The surface this nanobody covers on the protein component of ribonuclease P from Alphaproteobacteria is formed by helices and the loop at the end of the chain. It mixes acidic and basic side chains with nonpolar ones.

Target sequence: MLTTLRQRREFLRLASQGRKVAMPGLVLQAAPTLAQKKTGLQPSGQHNTPQQNAPQIRVGFTASKKVGNAVARNRAKRRLRALAADIIGRHGQKGTDYVLIARAQTNERKLADLQKDLCMALSKLSLWRDE

Starting nanobody sequence: QVQLVESGGALVQPGGSLRLSCAASGFTGSISFMRWYRQAPGKEREWVAGMNVLIGRISYEDSVKGRFTISRDDARNTVYLQMNSLKPEDTAVYYCNVHARRDYWGQGTQVTVSS

Predicted starting complex, target first:
């Protein structure tokens, strides 16, 4: 259900076209997932419909330069990845792409406070799903 | 050692009321979510009510809205489910679920609504 965004163009799309909210320990960006075509394998000239969207959740992770060196940025992304699996996987609106951006305070902020940041961010963007 | 102990399940007549309790102990970290689920014989477990403790959000499954109320007693570290206007279709084993970094489950308490 939960898939990782890895392509630079997807990060750029959310940065330019997504809605966003900044919380003390993270920034959340979100946009509806676009329909995806199979990569490069369709012959030209075929009448093909685009791949139907699966109701899925995709999450990307990045870190601001102000987080620190590579070790600090990797730690911050690991913390945000665990947070996303725990909260977005269960409570995030489906059919949506998310990017979580680590901030200078991410590594110093307590886990419970980061959880609150993400829950509040989802709520502020109207992306919180009840069970 | 984390423990969740449900209590309060009973046999009641349709239209009756029950209050379920879930006593939580042994938690060392912050509790994020508190929930009630139920499972009727031969059916899958279904979510009934939930509380996001971090932001203060409470929510209910549609069929119990207006009849069931989830609440918490912080001093006793206990979550409750007040069930009013009970119907035969509310018959199930009711389970407490608490999330604190991971999910913890109680063993369940039986609620039977029958004439």
């Amino acid at each position: 259900m939960l898939t990782t965004l890895r392509q630079r163009r997807e990060f750029l799309r959310l940065a330019s076209q997504g809605r966003k909210v900044a919380m003390p320990g993270l920034v959340l960006q979100a946009a509806p997932t676009l329909a995806q075509k199979k990569t490069g394998l369709q012959p030209s000239g075929q009448h093909n419909t685009p791949q139907q969207n699966a109701p899925q959740i995709r999450v990307g992770f990045t870190a601001s330069k102000k987080v620190g060196n590579a070790v600090a940025r990797n730690r911050a992304k690991r913390r945000l990845r665990a947070l996303a699996a725990d909260i977005i996987g269960r409570h995030g609106q489906k059919g949506t792409d998310y990017v979580l951006i680590a901030r200078a305070q991410t590594n110093e902020r307590k886990l419970a406070d980061l959880q609150k940041d993400l829950c509040m961010a989802l709520s502020k963007l109207s992306l919180w799903r009840d069970e | 050692q984390v423990q969740l102990v449900e209590s309060g399940g009973a046999l009641v007549q349709p239209g009756g009321s029950l209050r379920l309790s879930c006593a939580a102990s042994g938690f060392t970290g912050s509790i994020s979510f508190m929930r009630w689920y139920r499972q009727a014989p031969g059916k899958e477990r279904e979510w009934v009510a939930g509380m996001n403790v971090l932001i203060g959000r409470i929510s209910y499954e549609d069929s119990v809205k207006g009849r069931f109320t989830i609440s918490r007693d912080d001093a006793r570290n206990t979550v409750y489910l007040q069930m009013n206007s009970l119907k035969p279709e509310d018959t199930a084993v009711y389970y407490c679920n608490v999330h604190a970094r991971r999910d913890y489950w109680g063993q369940g308490t039986q609620v039977t609504v029958s004439s």

Residues are numbered sequentially along each chain, without an antibody numbering scheme. Every structure and outcome here is a prediction, with no binding experiment behind it. Each design is made from, and compared with, the best one so far, called the parent.

What does S32F do in the binder's CDR1? This replacement is predicted to be very harmful. The parent's Ser32 forms a hydrogen bond with the target's Gln115, whereas the Phe32 design cannot be placed reliably on the target. Phenylalanine has no hydroxyl and is much larger, so a plausible reading is that its ring does not fit against the helix. The starting design remains the parent.

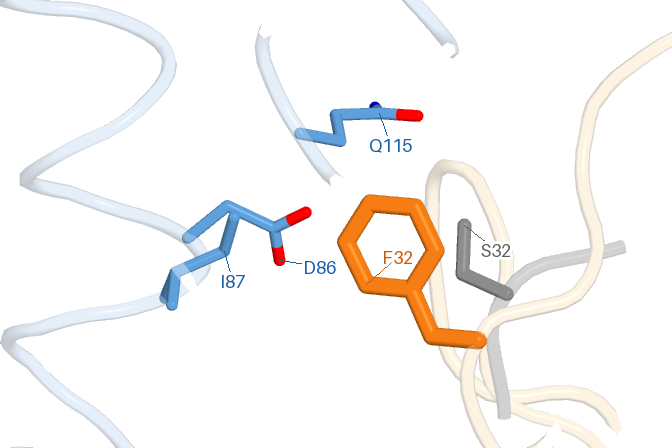
S32F beside the target's Asp86, Ile87 and Gln115, with the old side chain gray, the new one orange and target residues blue. Each close-up shows one of several predicted models, with close polar atoms joined by dashes; the text counts only contacts that most of the models share.

How does R101F in CDR3 fare? It is predicted to be very helpful. The binder's Arg101 only grazes the target's Asp86 and Leu111, while Phe101 rests against Leu111 and Gln115. The gain may come from setting a nonpolar ring beside a leucine, from removing a long, charged side chain that contributes little, or from both. This design becomes the parent.

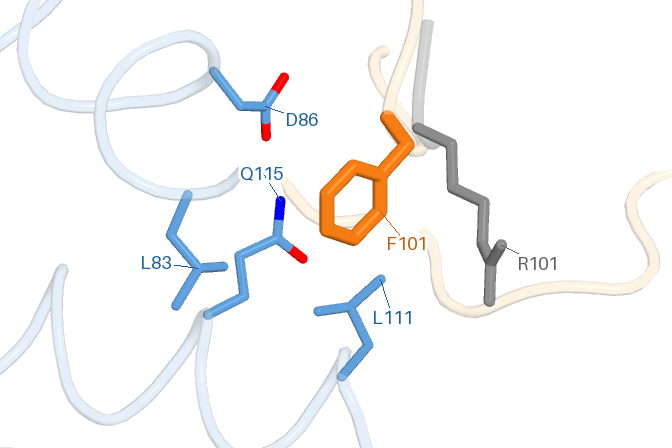
R101F with the target's Leu83, Asp86, Leu111 and Gln115.

What happens when S32T and F33A in CDR1 are combined with N52Y in CDR2? Together they are predicted to be helpful. Where the binder's Ser32 now only brushes the target's Gln115, Thr32 hydrogen-bonds to His91 and lies against His91, Gln115 and Cys119. Ala33 gives up most of the contact that Phe33 has with the target's His91, Cys119 and Trp128. Tyr52 keeps the contact of Asn52 with the target's Trp128 and also reaches Asp130, hydrogen-bonding to its backbone.

Elsewhere, the binder's Ser30 gains a hydrogen bond to the target's Gln115, and its Arg35 and Trp47 bond to the backbone of Asp130. Arg35 loses a salt bridge with the target's Glu131, and the binder's Leu54 leaves Gln115 and Lys116. Shrinking residue 33 may make room for its enlarged neighbors, but no single replacement can take the credit. All three are carried forward.

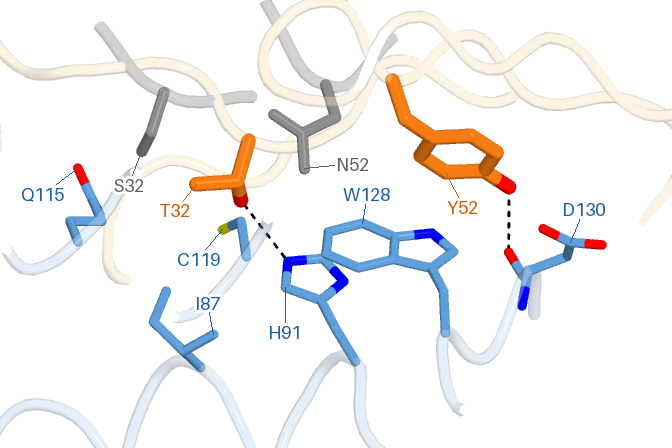
S32T and N52Y among the target's Ile87, His91, Gln115, Cys119, Trp128 and Asp130.

What is the effect of A33M in CDR1 with S59D in CDR2? The pair is predicted to be very harmful. In the parent, Ala33 just reaches the target's His91 and Ser59 hydrogen-bonds to its Asp130; the new design has no dependable binding arrangement. Asp59 would put one negative charge beside another, and Met33 might crowd the space near Tyr52. Either could be responsible, and neither is kept.

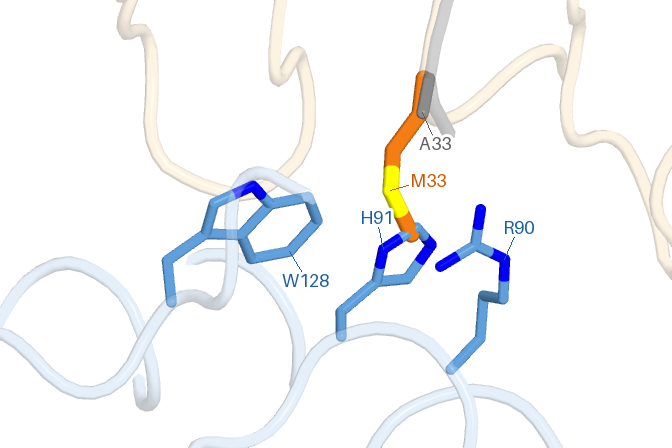
A33M, overlaid on the parent's pose, near the target's Arg90, His91 and Trp128.

How do S30T in CDR1 and F101G in CDR3 work together? The combination is predicted to be helpful. The binder's Thr30 keeps the hydrogen bond that Ser30 makes to the target's Gln115. Phe101 by now only skims the target's Asp86 and Gln115, and Gly101 retains a faint contact with Asp86. The binder's Leu54 returns to the target's Lys116, while Thr32 loses contact with Gln115.

These small shifts do not clearly explain the gain. They do show that the ring at position 101 is dispensable here, which suggests that shedding arginine was part of the earlier benefit. This design is the new parent.

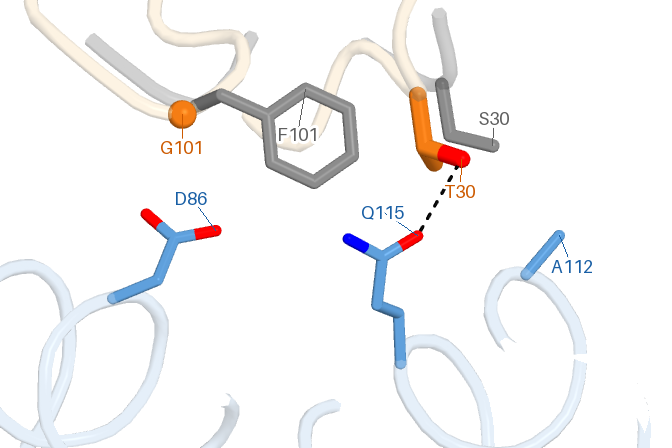
S30T and F101G with the target's Asp86, Ala112 and Gln115.

What follows from T32H in CDR1 and R57K in CDR2? These replacements are predicted to be very harmful. The binder's Thr32 hydrogen-bonds to the target's His91 and sits against Cys119, but His32 leans on Ile87 instead. Lys57 preserves the salt bridge of Arg57 with the target's Asp130. The binder's His99 loses its contact with the target's His91, and Leu54 moves from Lys116 to Gln115 and Cys119. Since the salt bridge survives, the larger ring at position 32 is the likelier cause, though it is not tested alone. The parent stays.

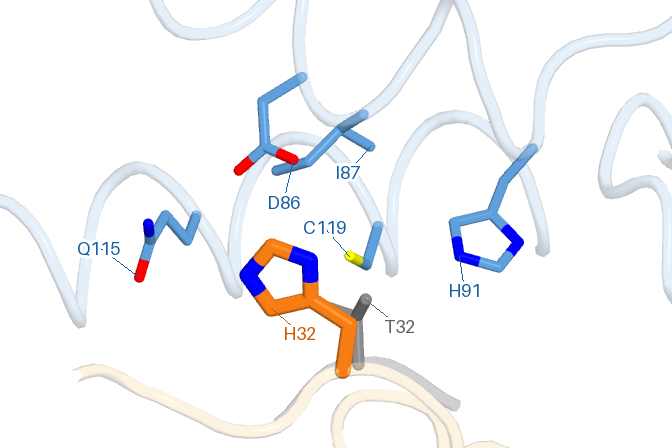
T32H among the target's Asp86, Ile87, His91, Gln115 and Cys119.

What about Y52F in CDR2 with D103N in CDR3? This design's replacements are predicted to be strongly harmful. The binder's Phe52 still lies against the target's Trp128 and Asp130, and also meets His91, but lacks the hydroxyl that bonds Tyr52 to the Asp130 backbone. Asn103 makes a hydrogen bond to the target's Arg90 where Asp103 makes a salt bridge.

The binder's Thr30 and Thr32 also lose their hydrogen bonds, although Leu54 and Ser59 gain contact with the target's Gln115 and Asp130, respectively. Both replacements nearly preserve shape, which points to the missing hydroxyl, the missing charge or both. Neither is carried forward.

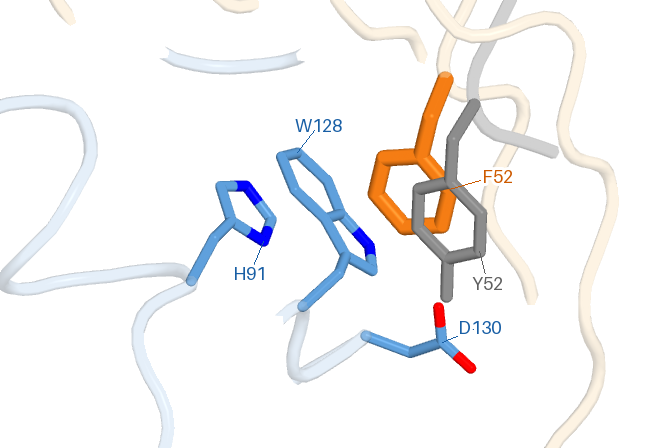
Y52F beside the target's His91, Trp128 and Asp130.

What does H99F change in CDR3? The replacement is predicted to be harmful. The binder's His99 hydrogen-bonds to the target's Asp86 and nestles against Arg90 and His91. Phe99 touches Asp86 and Arg90, but loses the hydrogen bond and the His91 contact. This charged patch appears to prefer a ring that can donate a hydrogen bond, so histidine stays.

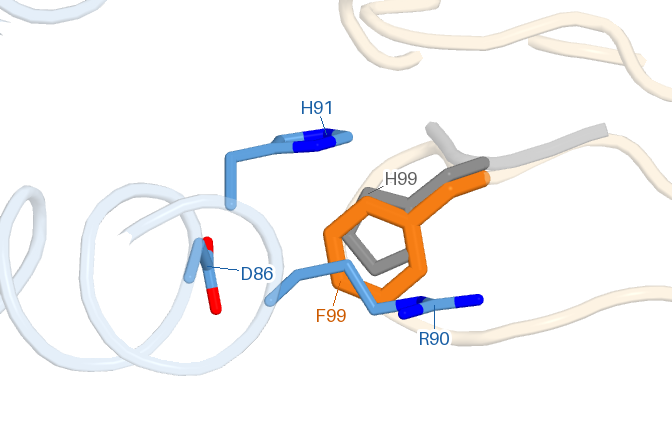
H99F with the target's Asp86, Arg90 and His91.

Where do T32L and A33F in CDR1, with Y52N in CDR2, lead? The set is predicted to be very harmful. The binder's Leu32 meets the target's Ile87 and Gln115, abandoning the contacts of Thr32 with His91 and Cys119. Phe33 presses on the target's His91 and Trp128, going beyond the light touch of Ala33. Asn52 only brushes Cys119 and Trp128, without the hold that Tyr52 has on Asp130.

The binder's Arg35 trades its bond to the Asp130 backbone for a salt bridge with Glu131. Its Arg57 and Ser59 gain contact with the target's terminal loop, while Trp47 loses Asp130 and Thr30 loses its hydrogen bond. Restoring the starting residues at 33 and 52 probably undoes some earlier gain, and leucine may be too bulky at 32. The parent is retained.

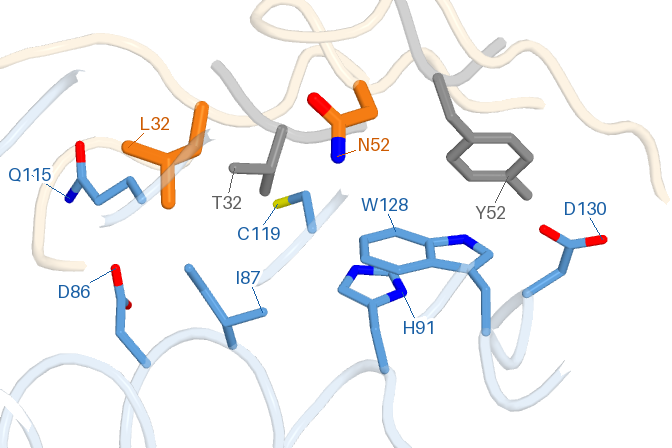
T32L and Y52N with the target's Asp86, Ile87, His91, Gln115, Cys119, Trp128 and Asp130.

What comes of L54E in CDR2 together with H99D in CDR3? A very harmful effect is predicted. The parent's Leu54 lies along the target's Lys116 and its His99 bonds to Asp86, but this design finds no reliable position. Glu54 could in principle pair with the lysine, at the cost of nonpolar contact, while Asp99 would face the like-charged Asp86. Their effects cannot be separated, and both are dropped.

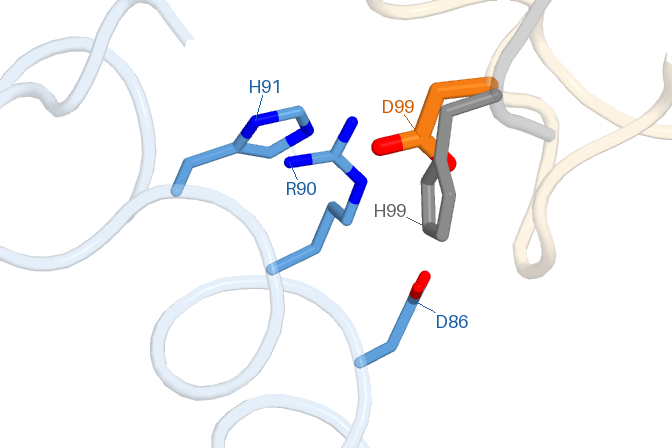
H99D, overlaid on the parent's pose, beside the target's Asp86, Arg90 and His91.

And L54K on its own? It is predicted to be severely harmful. The binder's Leu54 contacts the target's Lys116, and with Lys54 the complex cannot be modelled with confidence. Repulsion between the lysines is plausible. However, designs with either charge here fare badly, so the position may simply favor a nonpolar side chain against the hydrocarbon stem of Lys116. Leucine remains.

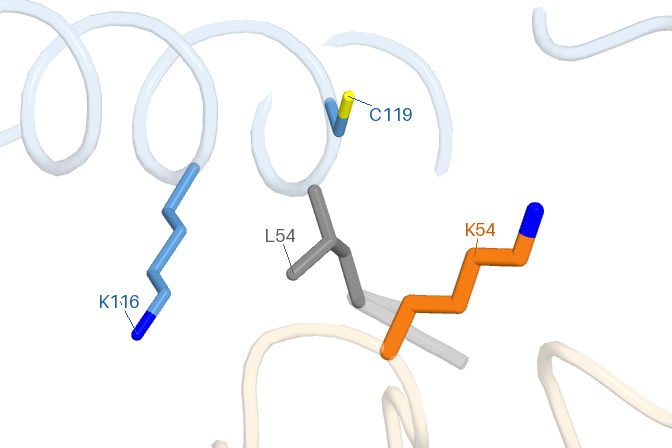
L54K near the target's Lys116 and Cys119.

How does the interface respond to T30I in CDR1? This replacement is predicted to be harmless, leaving the design about level with its parent. The binder's Thr30 hydrogen-bonds to the target's Gln115, whereas Ile30 lies against Gln115 and Lys116. The added nonpolar contact may offset the lost bond. With no clear gain, the parent keeps Thr30.

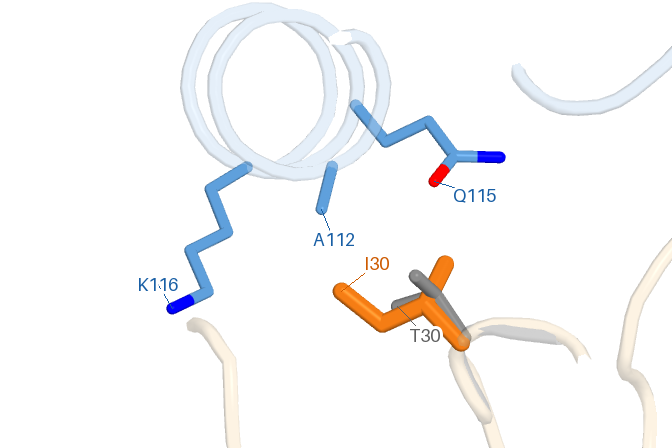
T30I beside the target's Ala112, Gln115 and Lys116.

What does R57L do in CDR2? The prediction is that it is very harmful. The binder's Arg57 forms a salt bridge with the target's Asp130, and the Leu57 design yields no trustworthy complex. Leucine can neither balance the aspartate's charge nor hydrogen-bond to it, which suggests that this pairing is an anchor. Arginine is kept.

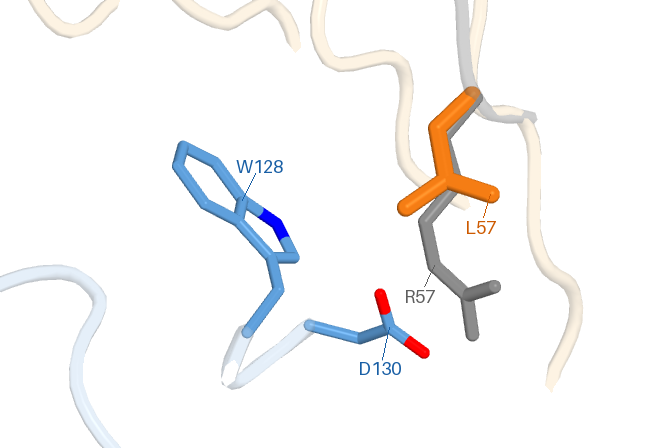
R57L, overlaid on the parent's pose, with the target's Trp128 and Asp130.

What is the result of Y52K, also in CDR2? It is predicted to be highly harmful. The binder's Tyr52 rests on the target's Trp128 and Asp130 and bonds to the latter's backbone; with Lys52, the placement becomes uncertain. A positive charge might seem to suit the aspartate, but a flexible lysine probably cannot replace a flat ring bearing a well-positioned hydroxyl. The parent is unchanged.

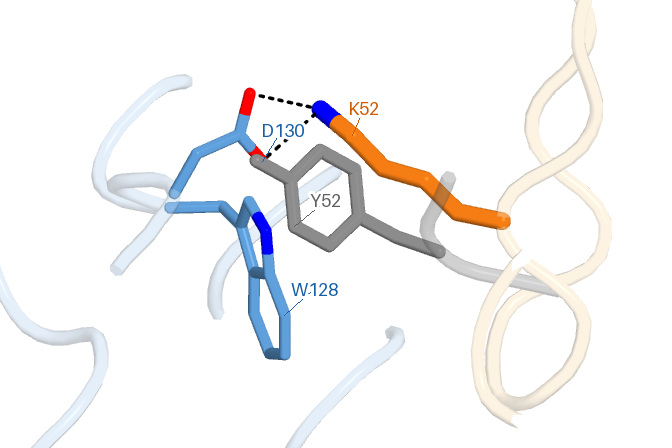
Y52K beside the target's Trp128 and Asp130.

How does R35L, at the end of CDR1, turn out? This replacement is predicted to be very harmful. The binder's Arg35 sits close to the like-charged Arg90 of the target, yet hydrogen-bonds to His91 and the Asp130 backbone. The Leu35 design has no convincing fit. Bridging the helix and the terminal loop seems to be worth more than relieving the repulsion, so Arg35 stays.

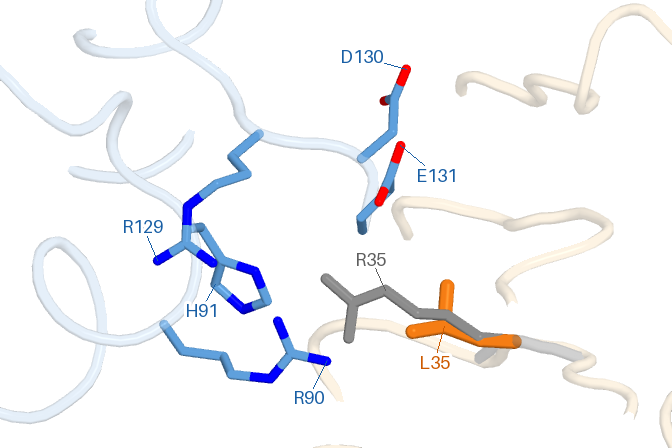
R35L, overlaid on the parent's pose, among the target's Arg90, His91, Arg129, Asp130 and Glu131.

What happens with Y52D in CDR2 plus N97Q and D103N in CDR3? Together these are predicted to be very harmful. In the parent, Tyr52 holds the target's Trp128 and Asp130, Asn97 grazes its Arg90, and Asp103 forms a salt bridge with that arginine. The new design cannot be positioned reliably. Asp52 removes the ring and brings a negative charge near Asp130, while Asn103 removes the charge that complements Arg90. Both are plausible causes, and the effect of the longer Gln97 is unknown. None is adopted.

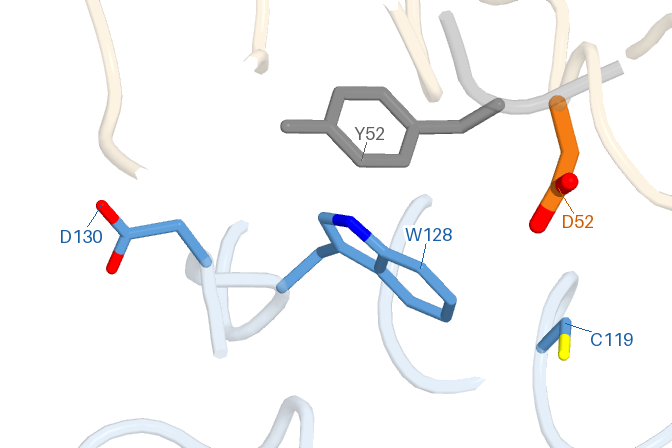
Y52D with the target's Cys119, Trp128 and Asp130.

The best design overall is the one produced by S30T and F101G. Relative to the start it carries S30T, S32T, F33A, N52Y and R101G, which together are predicted to be very helpful, and its interface is modelled with confidence.

Final nanobody sequence: QVQLVESGGALVQPGGSLRLSCAASGFTGTITAMRWYRQAPGKEREWVAGMYVLIGRISYEDSVKGRFTISRDDARNTVYLQMNSLKPEDTAVYYCNVHAGRDYWGQGTQVTVSS

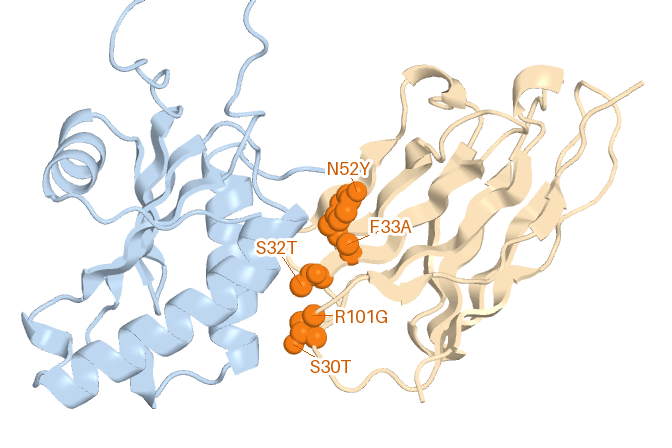
The final complex, with the target pale blue, the binder pale orange and side chains that differ from the start shown as orange spheres.

At the target's terminal loop, the predictions favor tyrosine at binder position 52 against Trp128 and the Asp130 backbone, a positive side chain at 57 for Asp130, and Arg35 linking that backbone to His91. The binder's Ser59 and framework Trp47 also contact this loop. Along the helices, they favor a small hydroxyl-bearing residue at 32, histidine at 99 for the target's Asp86, and leucine at 54 against its Lys116. The binder's Asp103 and Tyr37 engage the target's Arg90, and Ile55 covers Cys119, Met120, Ser123 and Trp128, although none of these is tested alone.

Binder position 30 accepts threonine or isoleucine, and the best design does with alanine at 33 and glycine at 101. The predictions argue against bulk at 32, charge at 52 or 54, arginine at 101, and nonpolar substitutes at 35, 57 or 99. With less certainty, they also discourage acidic side chains facing the target's Asp86 or Asp130.